Substitutions in a nanobody against an archaeal protein

The target is a Halobacterial output domain-containing protein from Archaea: MSQHQDNELEKTPGYTTETELVRRYDRPVKVSDAVTSTVTEAIDQWSELSTSPPLWEFVDADKLDGLFKTKANDDSTFRPSVEFNFQGCRVVVLYGPSIRVIIDRYP

The starting nanobody, numbered sequentially rather than by an antibody scheme: QVQLVESGGGLVQAGDSLRLSCAASGRLDDDDAIGWFRQALGKEREFVAVILIKGDVKYYTDSVKGRFTISRDNAKNTVYLQMNSLKPEDTAVYYCARSKEGFNPDYYLESEYTYWGQGTQVTVSS

Backbone model:
Amino acid sequence: MSQHQDNELEKTPGYTTETELVRRYDRPVKVSDAVTSTVTEAIDQWSELSTSPPLWEFVDADKLDGLFKTKANDDSTFRPSVEFNFQGCRVVVLYGPSIRVIIDRYP
Amino acid sequence: QVQLVESGGGLVQAGDSLRLSCAASGRLDDDDAIGWFRQALGKEREFVAVILIKGDVKYYTDSVKGRFTISRDNAKNTVYLQMNSLKPEDTAVYYCARSKEGFNPDYYLESEYTYWGQGTQVTVSS
């Protein structure tokens, strides 16, 4: 059994610099799942980040997913964005044909 | 007093910036959201942006992302809309609104907001 394999992360082009981590997710995918995967990778990359306190203690995952529910079904030209801060980093979600999650280390 | 008061509107030229303020009476709780809507002459009121108080999660409609920034100052109980790179299409009366109790996550719907400000006019000339 593979305990670490996430096919969505491996299929999606992205990049990492010293200050930015970007991942792209093909739909269908929940925004909260895309954010979780990207934040988990940032925690692995940058020592000032940790799993404590948990991301979803500060941001409501259901409400985050709800921001996109109706629009995701209606219009392929729909390109809204969401942003919030987590542990000093800026997290940005760009919605479109795929979902792009950007974590800016020093916003 | 359960009141929302917008300010900061005005007449500017395309490319200019403005900052709108929404001063709220009473404390904003983690379950609250403050949204900005706008209504151009002859059009229906449309969603612009919302800030979810828990986590300061900010969501923007497509036409303003990258140009507008919503933020808040908890000490002043005030939400701001910073509007950069303004276009004539941004001309409208801008309203802030406070979510109803127990509202669901469809924050772009006017029906999810109980308290509304009086509106502030923004006019962008070409």

All structures and effects here are computed, not measured, with each effect obtained by comparing how a structure prediction model rates the interfaces.

Problem. Asp31, in the binder's CDR1, only grazes the target's Lys63. What does D31F do to the starting design?

Solution. Predicted affinity decreases sharply, and the mutant cannot be placed on the target with confidence. So light a contact does not explain the loss, though an aromatic ring may suit the neighborhood of a lysine less well than a negative charge. The starting design remains the best design so far.

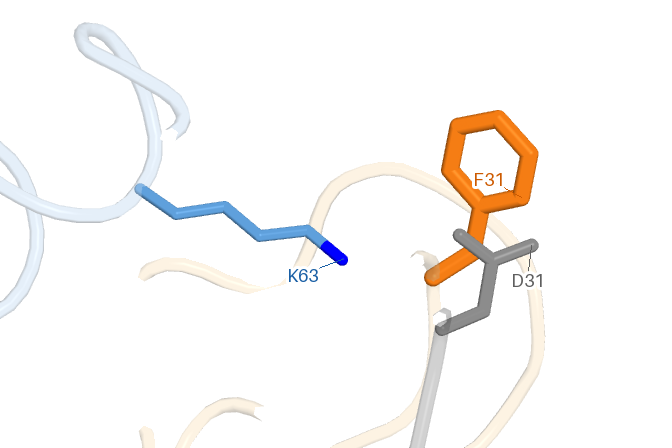
D31F beside target Lys63, with the old side chain in gray, the new one in orange and target residues in blue. Here and below, any dashes link polar atoms that lie close in one sampled model; the text follows the consensus of the predictions, so the two can differ.

Problem. Binder Lys54, in CDR2, rests against the target's Phe58. How does K54T compare?

Solution. It is strongly disfavored by the calculation and is dropped. No reliable pose emerges. Lysine's long hydrocarbon stem can lie along an aromatic ring, and short, branched threonine may be unable to take its place.

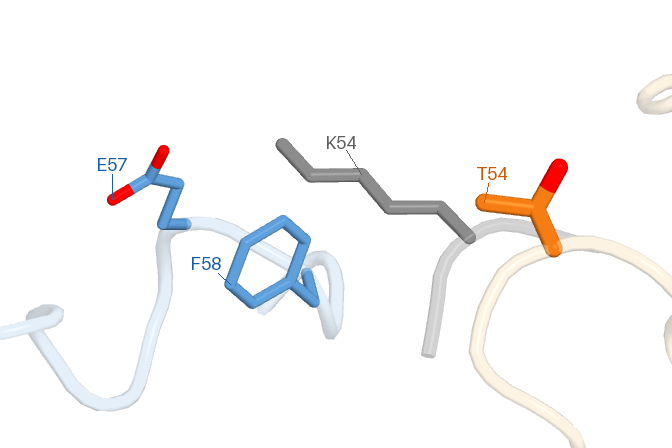
K54T with target Glu57 and Phe58.

Problem. Tyr59, in CDR2, packs against target Leu67, Phe68, Pro80 and Val82 and hydrogen-bonds to the Leu67 backbone. What follows from Y59H?

Solution. The mutant is inferior by the score, so tyrosine stays. Histidine gives up Phe68 and the bond to Leu67, bonding to the target's Ser81 backbone instead, while binder Tyr60 loses its own backbone bond to Ser81. Despite some new contacts elsewhere, the smaller, more polar ring probably fills this hydrophobic patch less well.

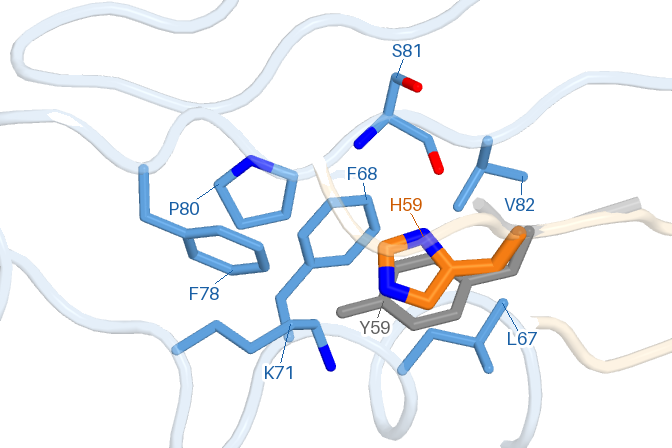
Y59H among target Leu67, Phe68, Pro80, Ser81 and Val82.

Problem. Gly55, in CDR2, makes a backbone-to-backbone hydrogen bond with target Phe58. What is the effect of G55F?

Solution. It is predicted to diminish binding severely and is discarded. The model finds no convincing pose. Where two backbones approach so closely, there may be no room for a side chain.

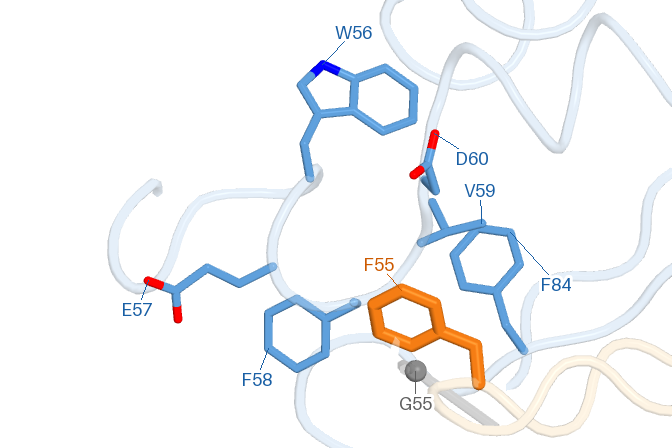
G55F near target Glu57, Phe58, Val59 and Asp60.

Problem. With Gly55 again bonded to the target's Phe58 backbone, how does G55D fare?

Solution. Predicted affinity decreases, and glycine is retained. Asp55 lacks the backbone bond and only brushes target Phe58, Val59 and Lys63. Binder Lys54 also comes away from Phe58, and binder Val57 from target Phe84. Both mutants at this position suggest that the loop relies on glycine's small size or backbone flexibility to sit close to the target.

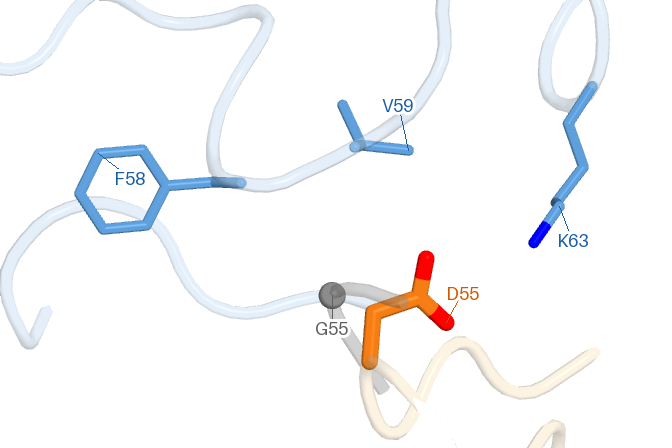
G55D with target Phe58, Val59 and Lys63.

Problem. Binder Val57, in CDR2, lies against the target's Val59 and Phe84. What does V57L do?

Solution. It is predicted to be highly deleterious and is not kept. The mutant has no dependable pose. Both residues are hydrophobic, so shape is the likely cause: leucine reaches farther and lacks the branch near the backbone that suits valine to an extended strand.

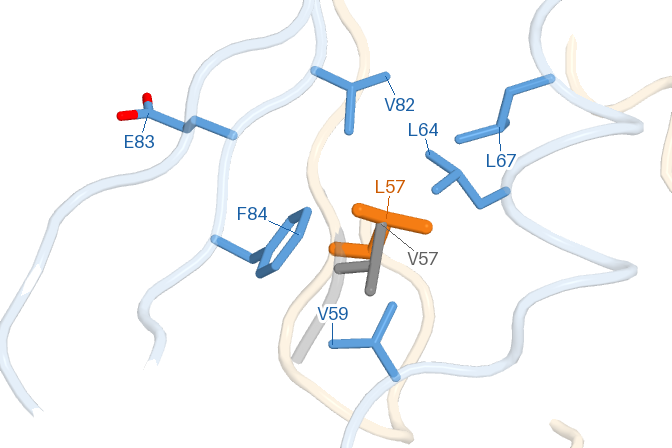
V57L among target Val59, Leu64, Leu67, Val82 and Phe84.

Problem. Asp56, in CDR2, has only glancing contact with target Glu83 and Phe84. What happens with D56N?

Solution. The substitution is predicted to be neutral and is not carried forward. Asparagine skims the same residues. Removing the charge while preserving the shape changes little, which suggests that this charge matters little to the interface.

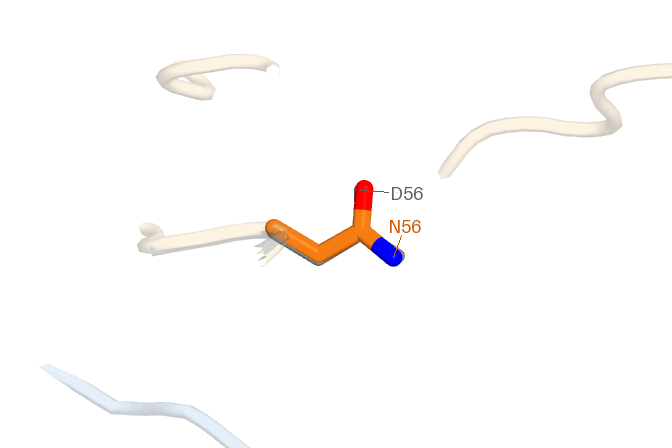
D56N, with no target residue near enough to be drawn.

Problem. Tyr107, in the binder's CDR3, packs against Lys63 and Leu67 in a target helix. How does Y107V compare?

Solution. Predicted affinity increases, and this mutant becomes the best design so far. Valine leaves Lys63 and makes only faint contact with Leu67. The contacts alone do not explain the gain, but the bulky ring may have been crowding the helix.

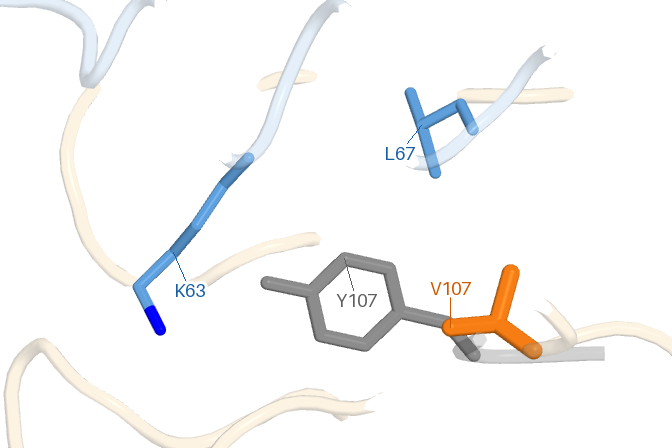
Y107V beside target Lys63 and Leu67.

Problem. Binder Val107 now just brushes target Leu67. What does V107D do?

Solution. It is favored by the calculation and joins the best design so far. Asp107 has no persistent contact with the target. Elsewhere, binder Pro105 gains contact with target Leu67 and binder Asp62 with target Phe78, while binder Phe103 leaves target Lys63. Taken with Y107V, this suggests that position 107 need not pack at all, and that a small, solvent-friendly residue lets the loop settle better.

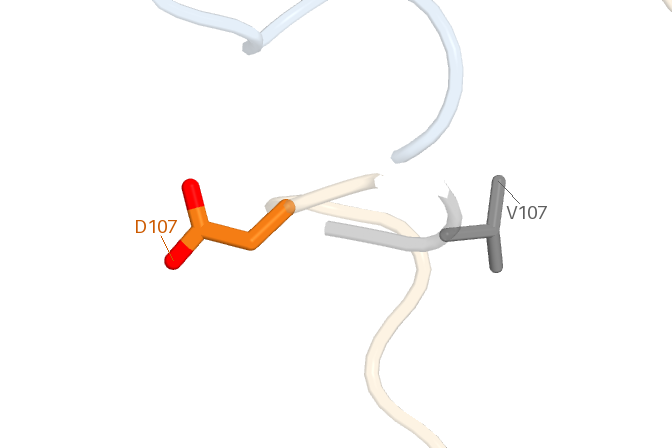
V107D, with the old binder laid onto the new pose and no target residue close enough to draw.

Problem. In the design carrying Asp107, binder Lys54 still rests on target Phe58. What is the effect of K54Y?

Solution. The mutant is far inferior by the score, so lysine stays. Its placement on the target is uncertain. Since both threonine and tyrosine do badly, the site may need lysine's slender, flexible chain, or its positive charge near the target's Glu57 and Asp60.

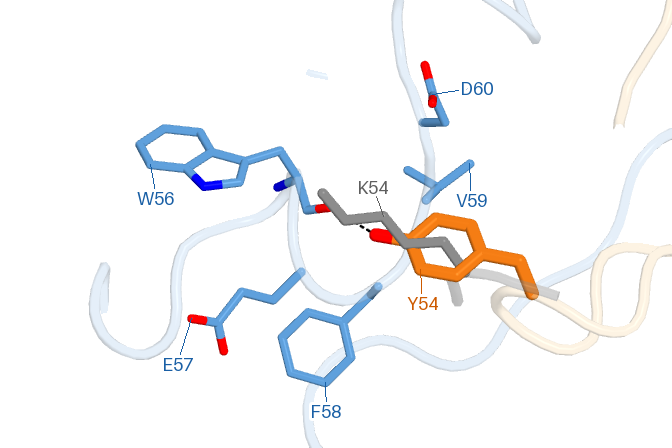
K54Y near target Glu57, Phe58 and Asp60.

Problem. Lys58, in CDR2, packs against Glu83 in a target strand, and their backbones share a hydrogen bond. How does K58L fare?

Solution. Predicted affinity is essentially unchanged, and the substitution is left out. Leucine preserves both the packing and the bond. The opposite charges might look important, but the pairing seems to depend mainly on the backbone, which leucine supplies equally well.

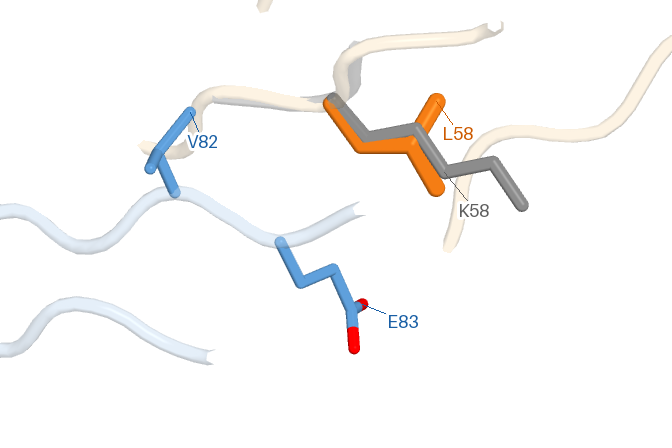
K58L beside target Val82 and Glu83.

Problem. In the best design so far, binder Tyr59 packs against target Leu67, Phe68, Pro80 and Val82. What follows from Y59R?

Solution. It is predicted to diminish binding greatly and is set aside. Arginine hydrogen-bonds to the Leu67 backbone and still touches Leu67 and Val82, but loses Phe68 and Pro80. Binder Tyr60 loses its bond to target Ser81, and binder Asp62 leaves target Phe78 and Arg79. A hydrogen bond apparently cannot make up for a broad ring in these nonpolar surroundings.

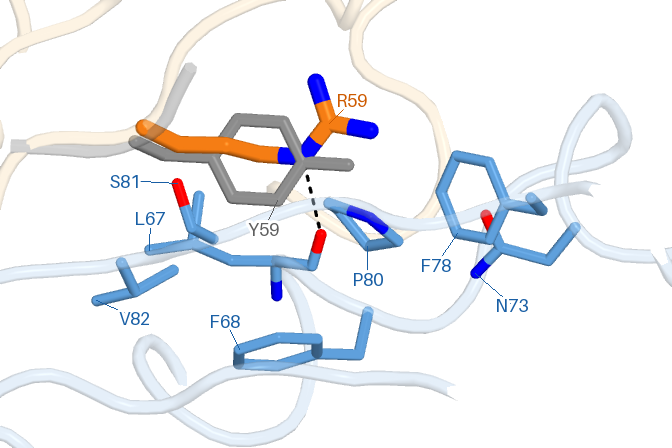
Y59R among target Leu67, Phe68, Pro80 and Val82.

Problem. Tyr113, in CDR3, makes no lasting contact with the target. What does Y113G do?

Solution. It is predicted to boost binding and is added to the best design so far. Gly113 does not touch the target either, but other contacts change. Binder Val50 meets target Leu67, the backbone of binder Lys100 bonds to target Lys63, and binder Gly55 regains its bond to target Phe58. Binder Lys58, Asp62 and Lys65 lose packing against target Glu83, Phe78 and Arg79, respectively. The effect is presumably indirect, with glycine letting CDR3 adjust.

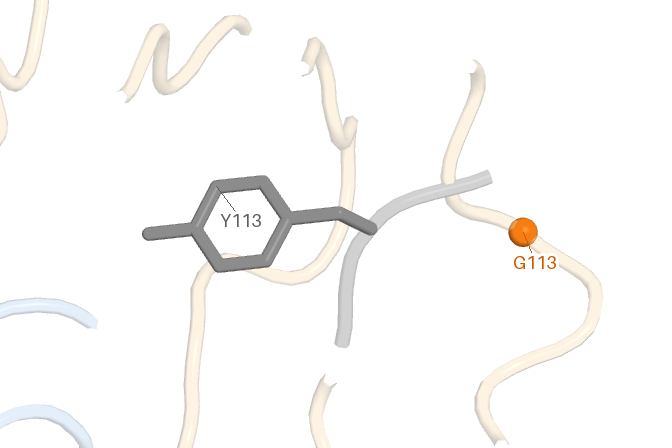
Y113G, with the old binder superposed on the new pose and no target residue within drawing range.

Problem. With Asp107 and Gly113 in place, binder Tyr59 bonds to the target's Leu67 backbone and packs against Leu67, Phe68, Pro80 and Val82. How does Y59H fare in this setting?

Solution. It is predicted to be strongly deleterious and is not adopted. Histidine keeps all those packing partners but again bonds to the Ser81 backbone instead of Leu67. Binder Pro105 loses target Lys69 and Phe78. Touching the same residues is probably not enough without tyrosine's size and reach.

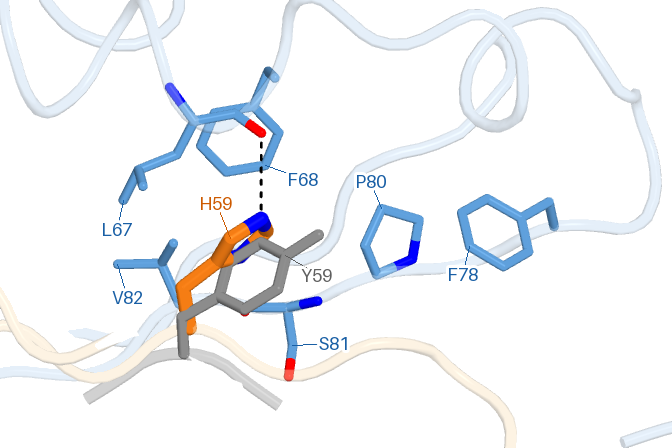
Y59H with target Leu67, Phe68, Pro80, Ser81 and Val82.

Problem. Starting from the same Tyr59 contacts, what does Y59N do?

Solution. Predicted affinity decreases steeply, and tyrosine remains. Asparagine packs only against target Val82. Binder Val50 loses target Leu67, binder Tyr60 loses Glu83 and binder Pro105 loses Lys69. Like histidine and arginine, asparagine seems too polar, and poorly shaped, for a site that suits a large aromatic ring.

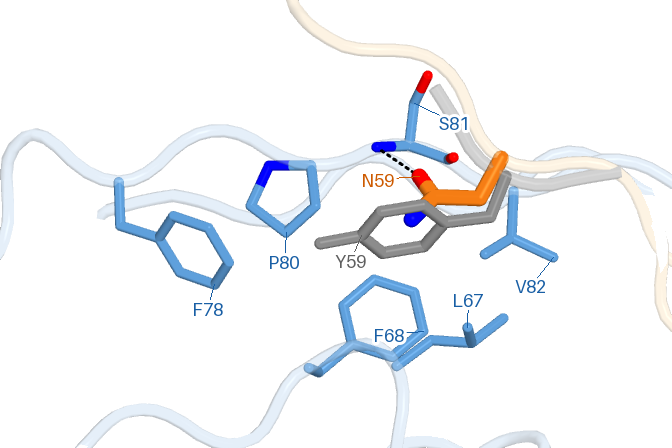
Y59N among target Leu67, Phe68, Pro80 and Val82.

Problem. Binder Leu52, in CDR2, sits against Lys63, Leu64 and Leu67 of the target helix. What is the effect of L52D?

Solution. The calculation heavily disfavors it, so leucine is kept. Asp52 forms a salt bridge with Lys63 but abandons both leucines, and the pose shifts. Binder Phe47 and Pro105 reach target Phe68, while binder Asp31, Val50 and Lys54 lose their holds on target Lys63, Leu67 and Phe58. The ion pair likely cannot repay the lost hydrophobic packing.

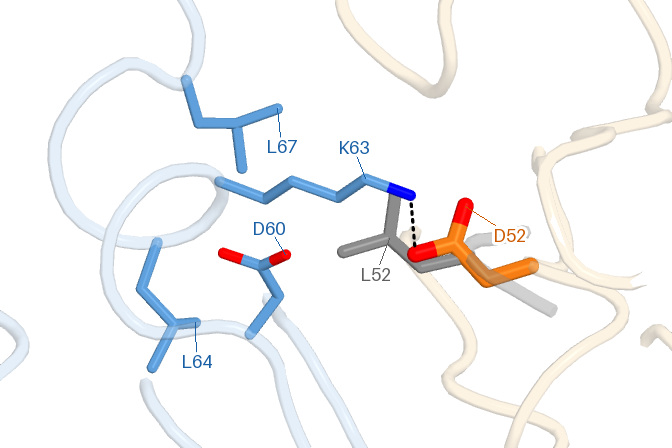
L52D with target Asp60, Lys63, Leu64 and Leu67.

Problem. Pro105, in CDR3, packs against target Leu67, Lys69, Thr70 and Phe78. How does P105R compare?

Solution. The two are about level by the score, and proline stays. Arginine forms a salt bridge with target Asp74, bonds to the backbones of Gly66 and Lys69, and packs against Lys71 instead of Thr70. Meanwhile binder Leu52 loses its packing on target Leu67, binder Tyr59 its bond to that residue, and binder Asp106 its bond to Thr70. The gains and losses appear to cancel.

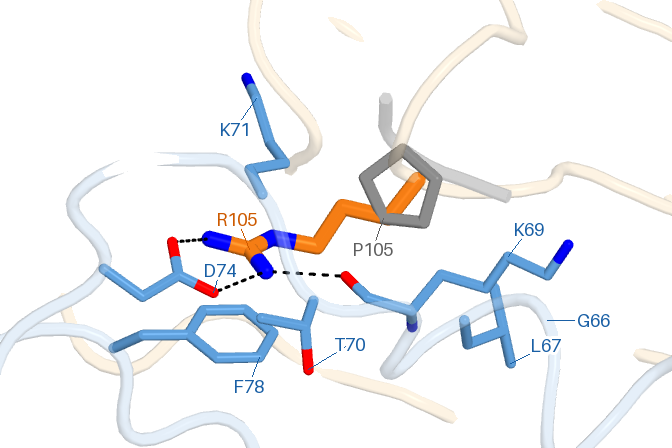
P105R with target Gly66, Leu67, Lys69, Lys71, Asp74 and Phe78.

The best design overall is Y107D+Y113G, which is far superior to the start by the score and has a confidently predicted interface. Its sequence is: QVQLVESGGGLVQAGDSLRLSCAASGRLDDDDAIGWFRQALGKEREFVAVILIKGDVKYYTDSVKGRFTISRDNAKNTVYLQMNSLKPEDTAVYYCARSKEGFNPDDYLESEGTYWGQGTQVTVSS

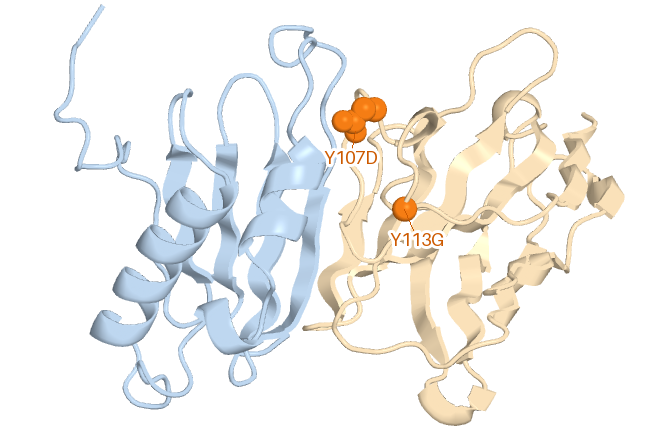
The final complex, with the target in pale blue, the binder in pale orange and the side chains that differ from the start as orange spheres.

Against this target, the predictions favor an interface carried largely by CDR2. It needs tyrosine at binder position 59 for the patch of target Leu67, Phe68, Pro80 and Val82, hydrophobic leucine at 52 against the helix, and compact valine at 57 against target Val59 and Phe84. Long, flexible Lys54 and Gly55, with no side chain, are preferred beside target Phe58. Binder positions 58 and 60 pair with the target strand through their backbones, and 58 tolerates leucine.

In CDR3, binder Pro105 and Asp106 hold the region around target Thr70, with arginine about as good at 105. The calculation prefers small, polar aspartate at 107 and glycine at 113, neither in steady contact with the target. It argues against bulky rings at 31, 54, 55, 107 and 113, against lengthening Val57, and against trading the hydrophobic packing at 52 or 59 for a salt bridge or hydrogen bond.